User: How does a small helical protein grip a surface where exposed aromatic and aliphatic side chains sit among acidic groups and open loops? The target is a DUF1007 family protein from Alcaligenaceae, and the binder has 81 residues.

Target: MWIDGRASVVFDAQGRMSAVRQQWRFDEMFAAYAAQGLPTEPDGSLSAKTMQAMADDWMQALGAPISHYFTTVEVDGRKQAFGKPRDARVTRDAKGLLTLSFVLPLAKPAAPGAQGVKVDVFDPTYFVAYAFDQPDAVSLQAAPAGCRPSYRPPRPLDWKTMQELAAIPADADGLPEELMAITKGLTHRIEVACP

Starting binder: NKLYKILRKFLFNFFSFWRKLIFGYDLDDEDDREKAKKEIKKFIKENGPKFGLNDEEFEKLAEMMLQFAIDNYEYKKKRLQ

Predicted complex (target, then binder):
Amino acid sequence: MWIDGRASVVFDAQGRMSAVRQQWRFDEMFAAYAAQGLPTEPDGSLSAKTMQAMADDWMQALGAPISHYFTTVEVDGRKQAFGKPRDARVTRDAKGLLTLSFVLPLAKPAAPGAQGVKVDVFDPTYFVAYAFDQPDAVSLQAAPAGCRPSYRPPRPLDWKTMQELAAIPADADGLPEELMAITKGLTHRIEVACP
Amino acid sequence: NKLYKILRKFLFNFFSFWRKLIFGYDLDDEDDREKAKKEIKKFIKENGPKFGLNDEEFEKLAEMMLQFAIDNYEYKKKRLQ
């Protein structure tokens, strides 16, 4: 499963990080499988109700403790808890590709401080792969003047590395320490530095 | 339609299981496809007993899941070159 991702780091009126806005466009193979056997309109389209039911099911799966919405956030060096996702929806483009969009709020807004904001986007099991290749894939929303985003892509994955990760037990609570060196730098890192 | 609903329920869940099938077997090899299918049948019995599948539906669902694993395997091989 491959995702073309877009992410925005959202700030409040007090200059605190308040949320991450995510847009995930799934690959054509997954989109075809996800649409199989769904009720369609006469023109072959999916209804808004059908797409919303899909969004709700996907958000429930992503909200599992192991998955944590494939997102981690640190603000000023401190890990952040999330509140309830909002505005989850699925849209379908003219090519039949599906996009999941949602807002992932922090449980409490947090000031960037000296260490700023760090957002990591990744599947902890490394089955789902992301690309943030579009020019505006990473952005800020309502950020204080002088805040600057940066994006660090992961190191390249190859087939051999994926096979090594396949040996990780399905019920592991996280990566074993000996595997952390293999997975180091495999996340999509978004950073925000504020004056 | 029933089987597609069940398949969709598994597609966006159990990513560690899909990883095991796609990267833990040589899905170009027929013997490995049979091993993967046995794992799928075990998975359906453990994770889906409430679906009320008869023997024909159970076999068909296992074939559908194996086909998804093969298609995903081929797709990832092309992209990870």

Advisor: It has to bury greasy surface without stranding polar groups. All the structures and outcomes here come from computer prediction, not from measurement.

User: The binder's Asp71, in helix 4, lies against target Tyr33 and hydrogen-bonds to it. Before I order Asp71Gln, does it hurt binding?

Advisor: Yes, binding is predicted to suffer. Gln keeps both interactions, but the binder's Tyr75 loses its hydrogen bond to target Glu28. The longer, neutral side chain may shift the helix.

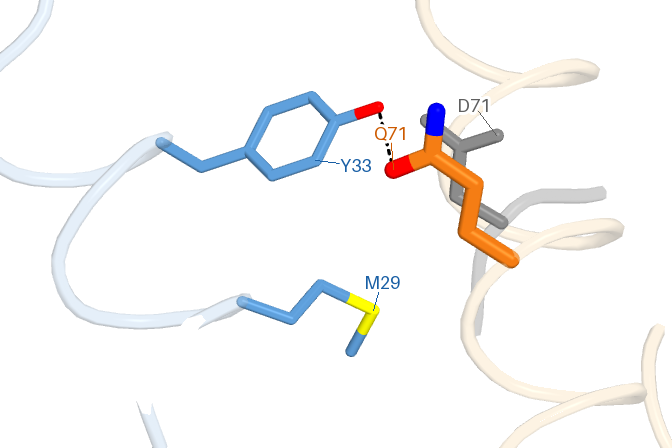
Asp71Gln near target Met29 and Tyr33, with the old side chain gray, the new one orange and target residues blue. These views use one predicted model apiece and draw its polar contacts as dashes; the description keeps to bonds found in a majority of the models.

User: Asn72, next along, touches target Met29 and Phe127. Is Asn72Tyr expected to increase affinity?

Advisor: No, little change is expected. Tyr adds contact with target Trp2 and a hydrogen bond to the Met1 backbone, but the binder's Phe23 and Tyr73 leave target Trp159. Gains and losses may cancel.

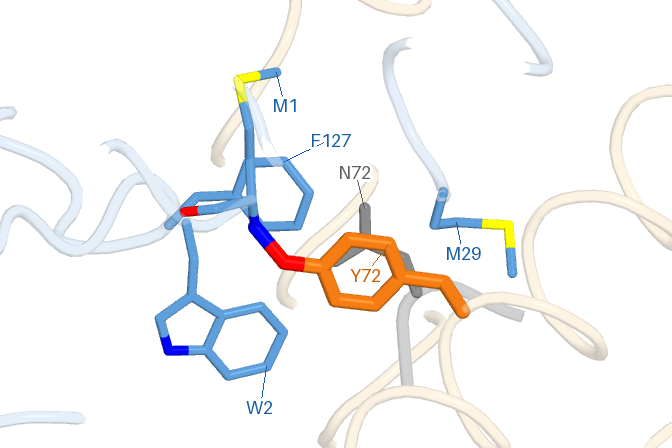
Asn72Tyr with target Met1, Trp2, Met29 and Phe127.

User: Leu11, in helix 1, rests on target Tyr33. Does Leu11Ile strengthen binding?

Advisor: Yes, the prediction is stronger binding, and this design becomes the current lead. Ile reaches target Phe30 as well as Tyr33, so branching nearer the backbone probably fits these rings better.

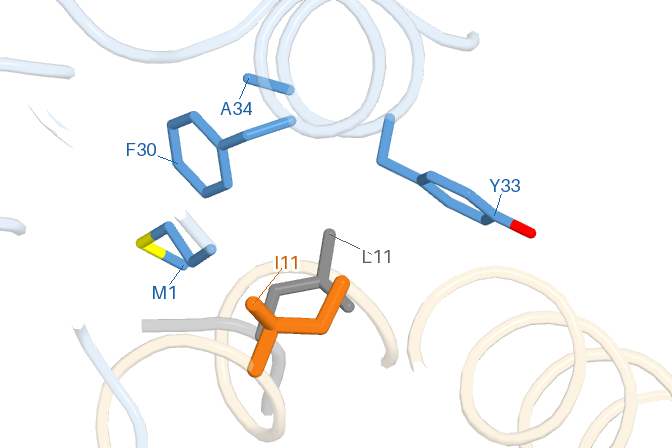
Leu11Ile with target Phe30, Tyr33 and Ala34.

User: Arg19, in helix 2, hydrogen-bonds to the target backbone at Thr125, Leu165 and Ile168. True or false: Arg19Gly would favor binding over the current lead.

Advisor: False; predicted binding is about the same. Gly loses those bonds and only grazes target Phe127 and Ala166, while the binder's Phe23 gains a backbone hydrogen bond with target Gln163. Arg's bonds may barely repay the cost of shedding water.

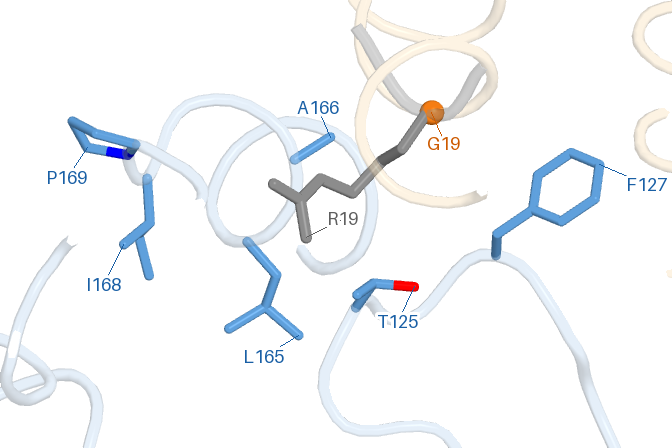
Arg19Gly with target Thr125, Leu165, Ala166 and Ile168.

User: Phe15, in helix 2, sits against target Phe70, Phe127 and Val128, while Gln67, in helix 4, brushes Tyr33. Is binding enhanced by Phe15Lys with Gln67Asn?

Advisor: No, it is predicted to diminish. Lys keeps both target phenylalanines but loses Val128, and Asn stays marginal. A charge in this greasy patch is the likelier cause, though the edits are not separated.

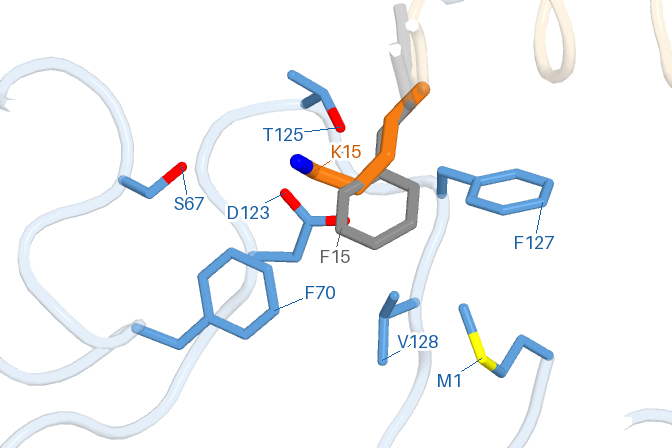
Phe15Lys with target Phe70, Phe127 and Val128.

User: Tyr75, in helix 4, covers target Trp2, Asp27, Glu28 and Met29, and hydrogen-bonds to Glu28. Would Tyr75Arg hurt binding?

Advisor: Yes, modelled binding suffers, even though Arg forms salt bridges with both acids. Water competes for such pairs, and they may not replace what a flat, rigid ring provides.

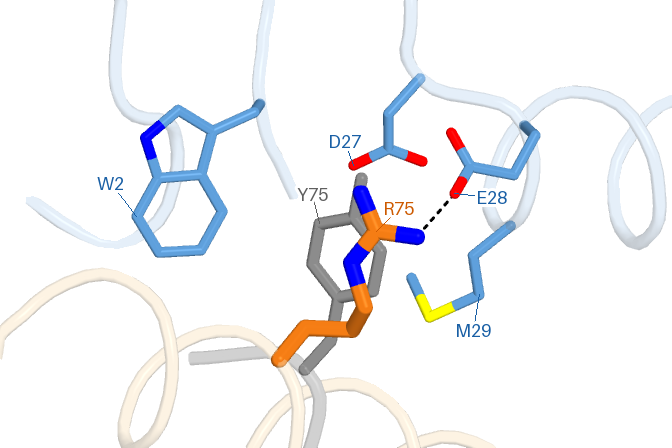
Tyr75Arg with target Trp2, Asp27, Glu28 and Met29.

User: Tyr4, in helix 1, leans on target Gln36 and Gly37. Should we expect higher affinity from Tyr4His?

Advisor: No, it is expected to stay level. His keeps both contacts and adds a hydrogen bond to Gln36, which at this edge may simply replace one to water.

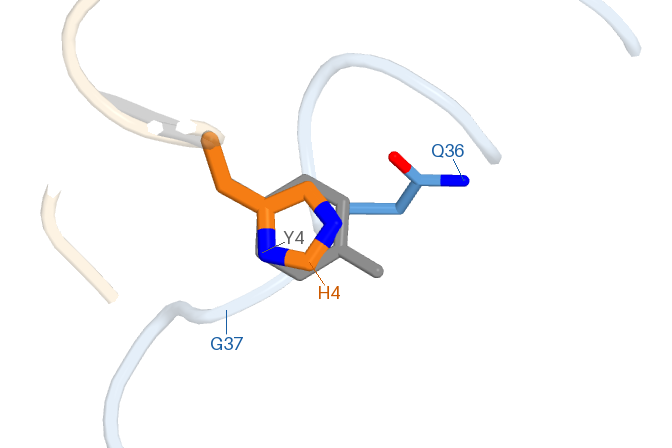
Tyr4His with target Gln36 and Gly37.

User: Back to Asp71 and its hydrogen bond to target Tyr33. Does Asp71Glu strengthen binding?

Advisor: No, computed binding gets weaker, although both charge and hydrogen bond survive. Gln and Glu are each a carbon longer than Asp, which suggests that length matters here.

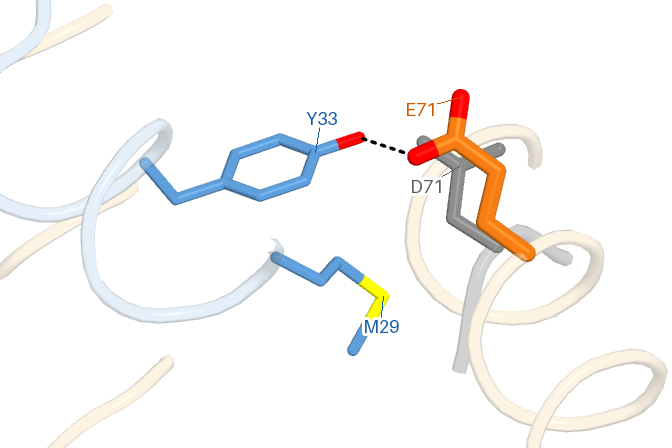
Asp71Glu with target Met29 and Tyr33.

User: Ile11 touches target Phe30 and Tyr33. True or false: Ile11Phe would favor binding.

Advisor: False; it is predicted to disfavor binding. Phe meets the same rings, but the binder's Asn72 leaves target Phe127 and its Phe23 leaves Gln163. The extra bulk may unsettle the fit.

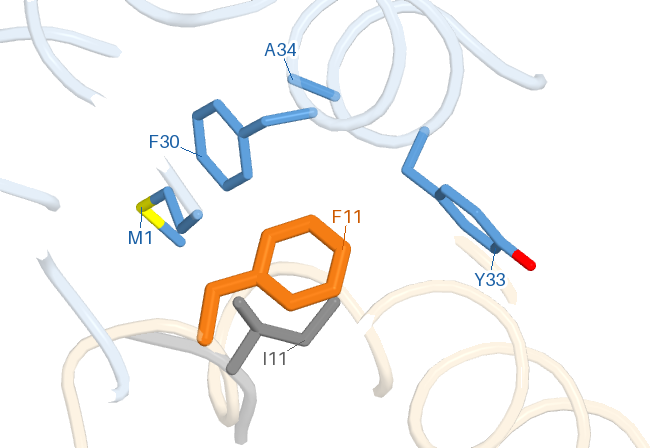
Ile11Phe with target Phe30 and Tyr33.

User: In helix 4, Phe68 contacts target Tyr33 and Tyr73 contacts Trp159. Does combining Phe68Leu and Tyr73Met enhance binding?

Advisor: No, predicted binding is diminished. Leu still touches Tyr33, but Met finds no lasting partner. Losing either ring could be responsible.

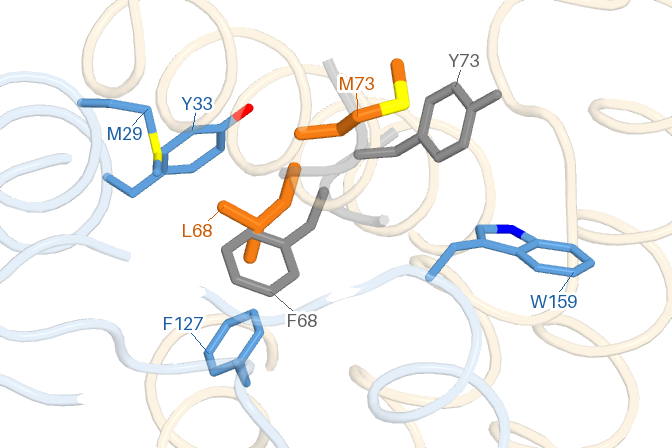
Phe68Leu and Tyr73Met with target Tyr33 and Trp159.

User: Leu7, in helix 1, and Phe68 both meet target Tyr33. Before I order Leu7Phe with Phe68Tyr, does the pair hurt binding?

Advisor: No, it is predicted to help, and both edits join the current lead. Each new ring lies against Tyr33, and the binder's Phe12 gains contact with target Met1. A more aromatic enclosure may suit Tyr33, but neither edit can be credited alone.

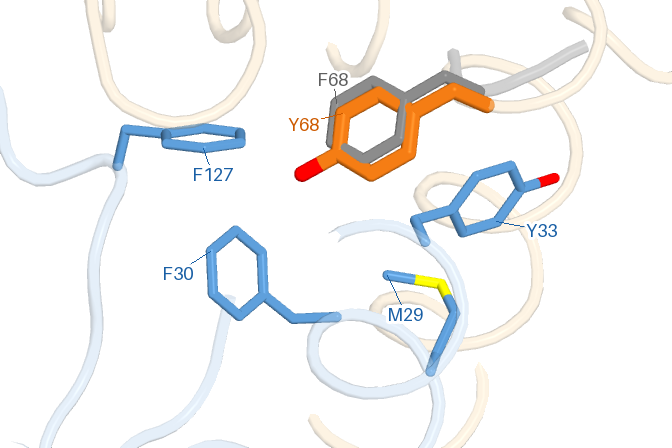
Phe68Tyr with target Met29, Phe30 and Tyr33.

User: Asn72 now touches only target Met29. Is Asn72Ser expected to raise affinity?

Advisor: No change is expected, although Ser hardly reaches Met29. With Tyr also neutral, this position seems to contribute little.

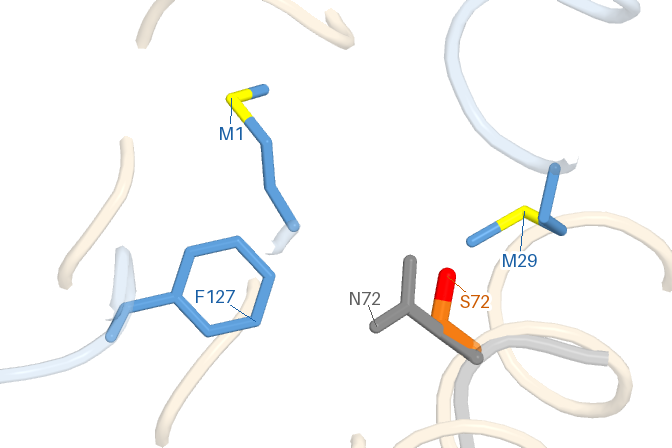
Asn72Ser with target Met1, Met29 and Phe127.

User: Ile11 contacts target Phe30 and Tyr33, and Asn13, in a binder loop, skims Ala61. Do Ile11Leu and Asn13Trp together strengthen binding?

Advisor: No, predicted binding gets much weaker. Trp settles against target Gln60 and Ala61, while Leu loses Phe30. The earlier Leu-to-Ile comparison suggests the reversal costs something, but Trp's share is unknown.

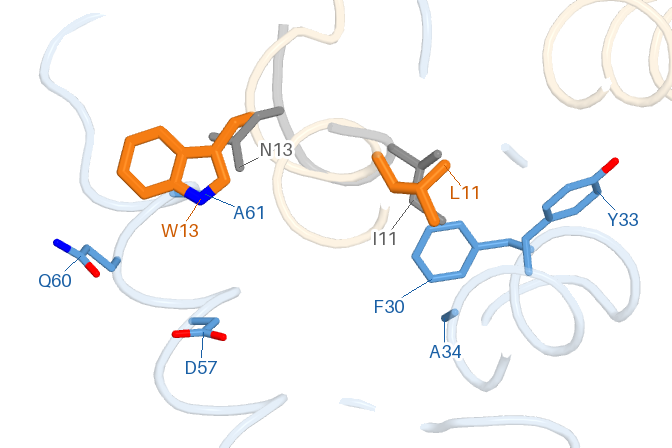
Ile11Leu and Asn13Trp with target Phe30, Tyr33, Gln60 and Ala61.

User: Phe12, in helix 1, nestles among target Met1, Phe26, Phe30, Trp58, Ala61 and Leu62. True or false: Phe12Trp would favor binding.

Advisor: False; the prediction disfavors it. Trp hydrogen-bonds to the Trp58 backbone but loses Ala61. Phe probably fills this hydrophobic pocket already, so a larger ring sits awkwardly.

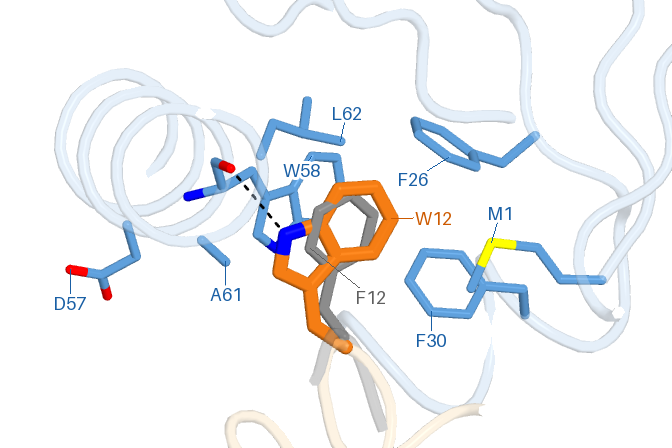
Phe12Trp with target Phe26, Phe30, Trp58, Ala61 and Leu62.

User: Lys76, in helix 4, lies on target Phe127 and hydrogen-bonds to its backbone. Is binding enhanced by Lys76Asn?

Advisor: Yes, it is predicted to be enhanced, so Asn76 enters the current lead. It hydrogen-bonds to target Trp2 and touches Trp159, while the binder's Leu80 gains target Asp158. A short, neutral amide may be easier to bury here than a flexible cation.

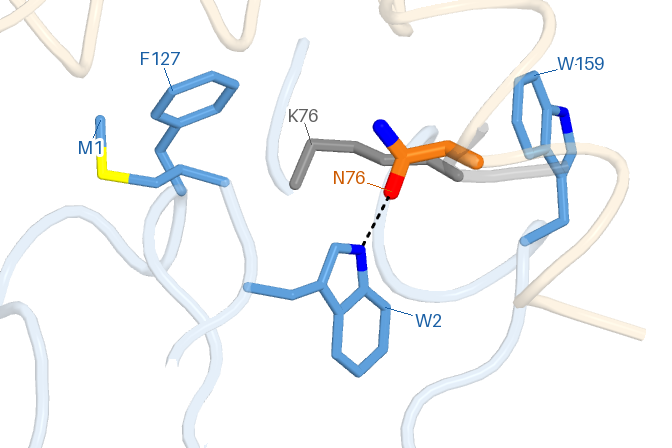
Lys76Asn with target Trp2, Phe127 and Trp159.

User: Asp71 now touches target Met29 while still hydrogen-bonding to Tyr33. If I order Asp71Leu, does binding suffer?

Advisor: Yes, modelled binding drops sharply. Leu touches both residues but cannot make the hydrogen bond, and the binder's Tyr75 loses target Asp27 and Glu28. Taken with Gln and Glu, this suggests a need for both short reach and polarity.

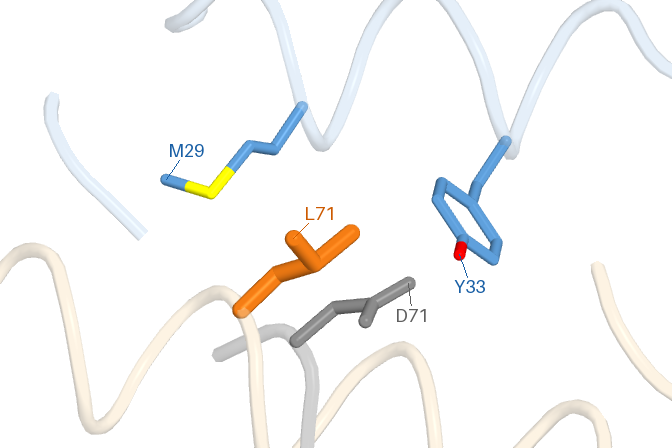
Asp71Leu with target Met29 and Tyr33.

User: Gln67 only brushes target Tyr33. Is Gln67Lys expected to increase affinity?

Advisor: No, expected affinity is essentially unchanged. Lys hydrogen-bonds to Tyr33, but a flexible side chain at the rim probably gains little by doing so.

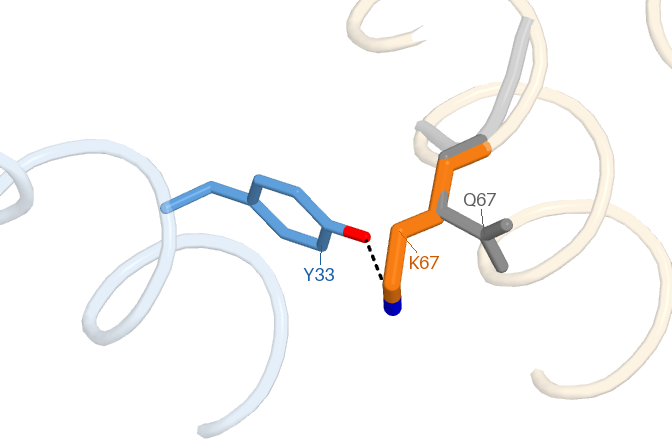
Gln67Lys with target Tyr33.

User: Which design comes out best, and what does this target want?

Advisor: The best carries Leu7Phe, Leu11Ile, Phe68Tyr and Lys76Asn. Its interface is confidently modelled, and it is predicted to bind far better than the starting binder.

Final binder: NKLYKIFRKFIFNFFSFWRKLIFGYDLDDEDDREKAKKEIKKFIKENGPKFGLNDEEFEKLAEMMLQYAIDNYEYNKKRLQ

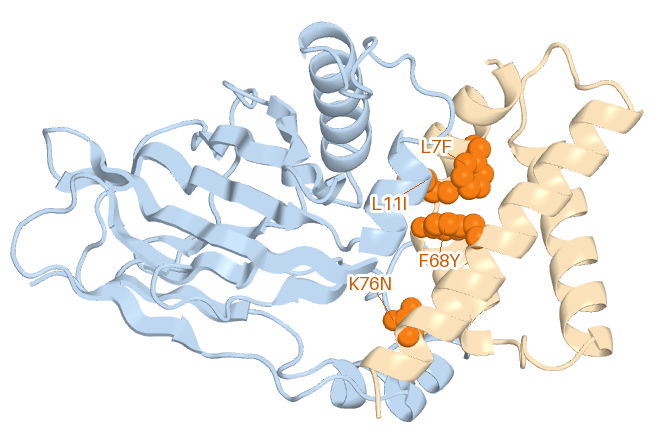
The final complex, with the target pale blue, the binder pale orange and side chains that differ from the start as orange spheres.

The predictions favor a closely fitted hydrophobic core on the binder: Phe12 in the pocket by target Trp58, Ile11 against Phe30 and Tyr33, and probably Phe15 against Phe70 and Phe127. Around target Tyr33, they favor the binder's Phe7 and Tyr68 as a pair, with the short, hydrogen-bonding Asp71. Near target Trp2, they favor the binder's Tyr75 ring and small, neutral Asn76.

Binder positions 4, 19, 67 and 72 tolerate the single edits tried. The predictions advise against larger rings at 11 or 12, a longer or nonpolar side chain at 71, and trading Tyr75 for salt bridges. An added hydrogen bond alone does not reliably improve predicted binding.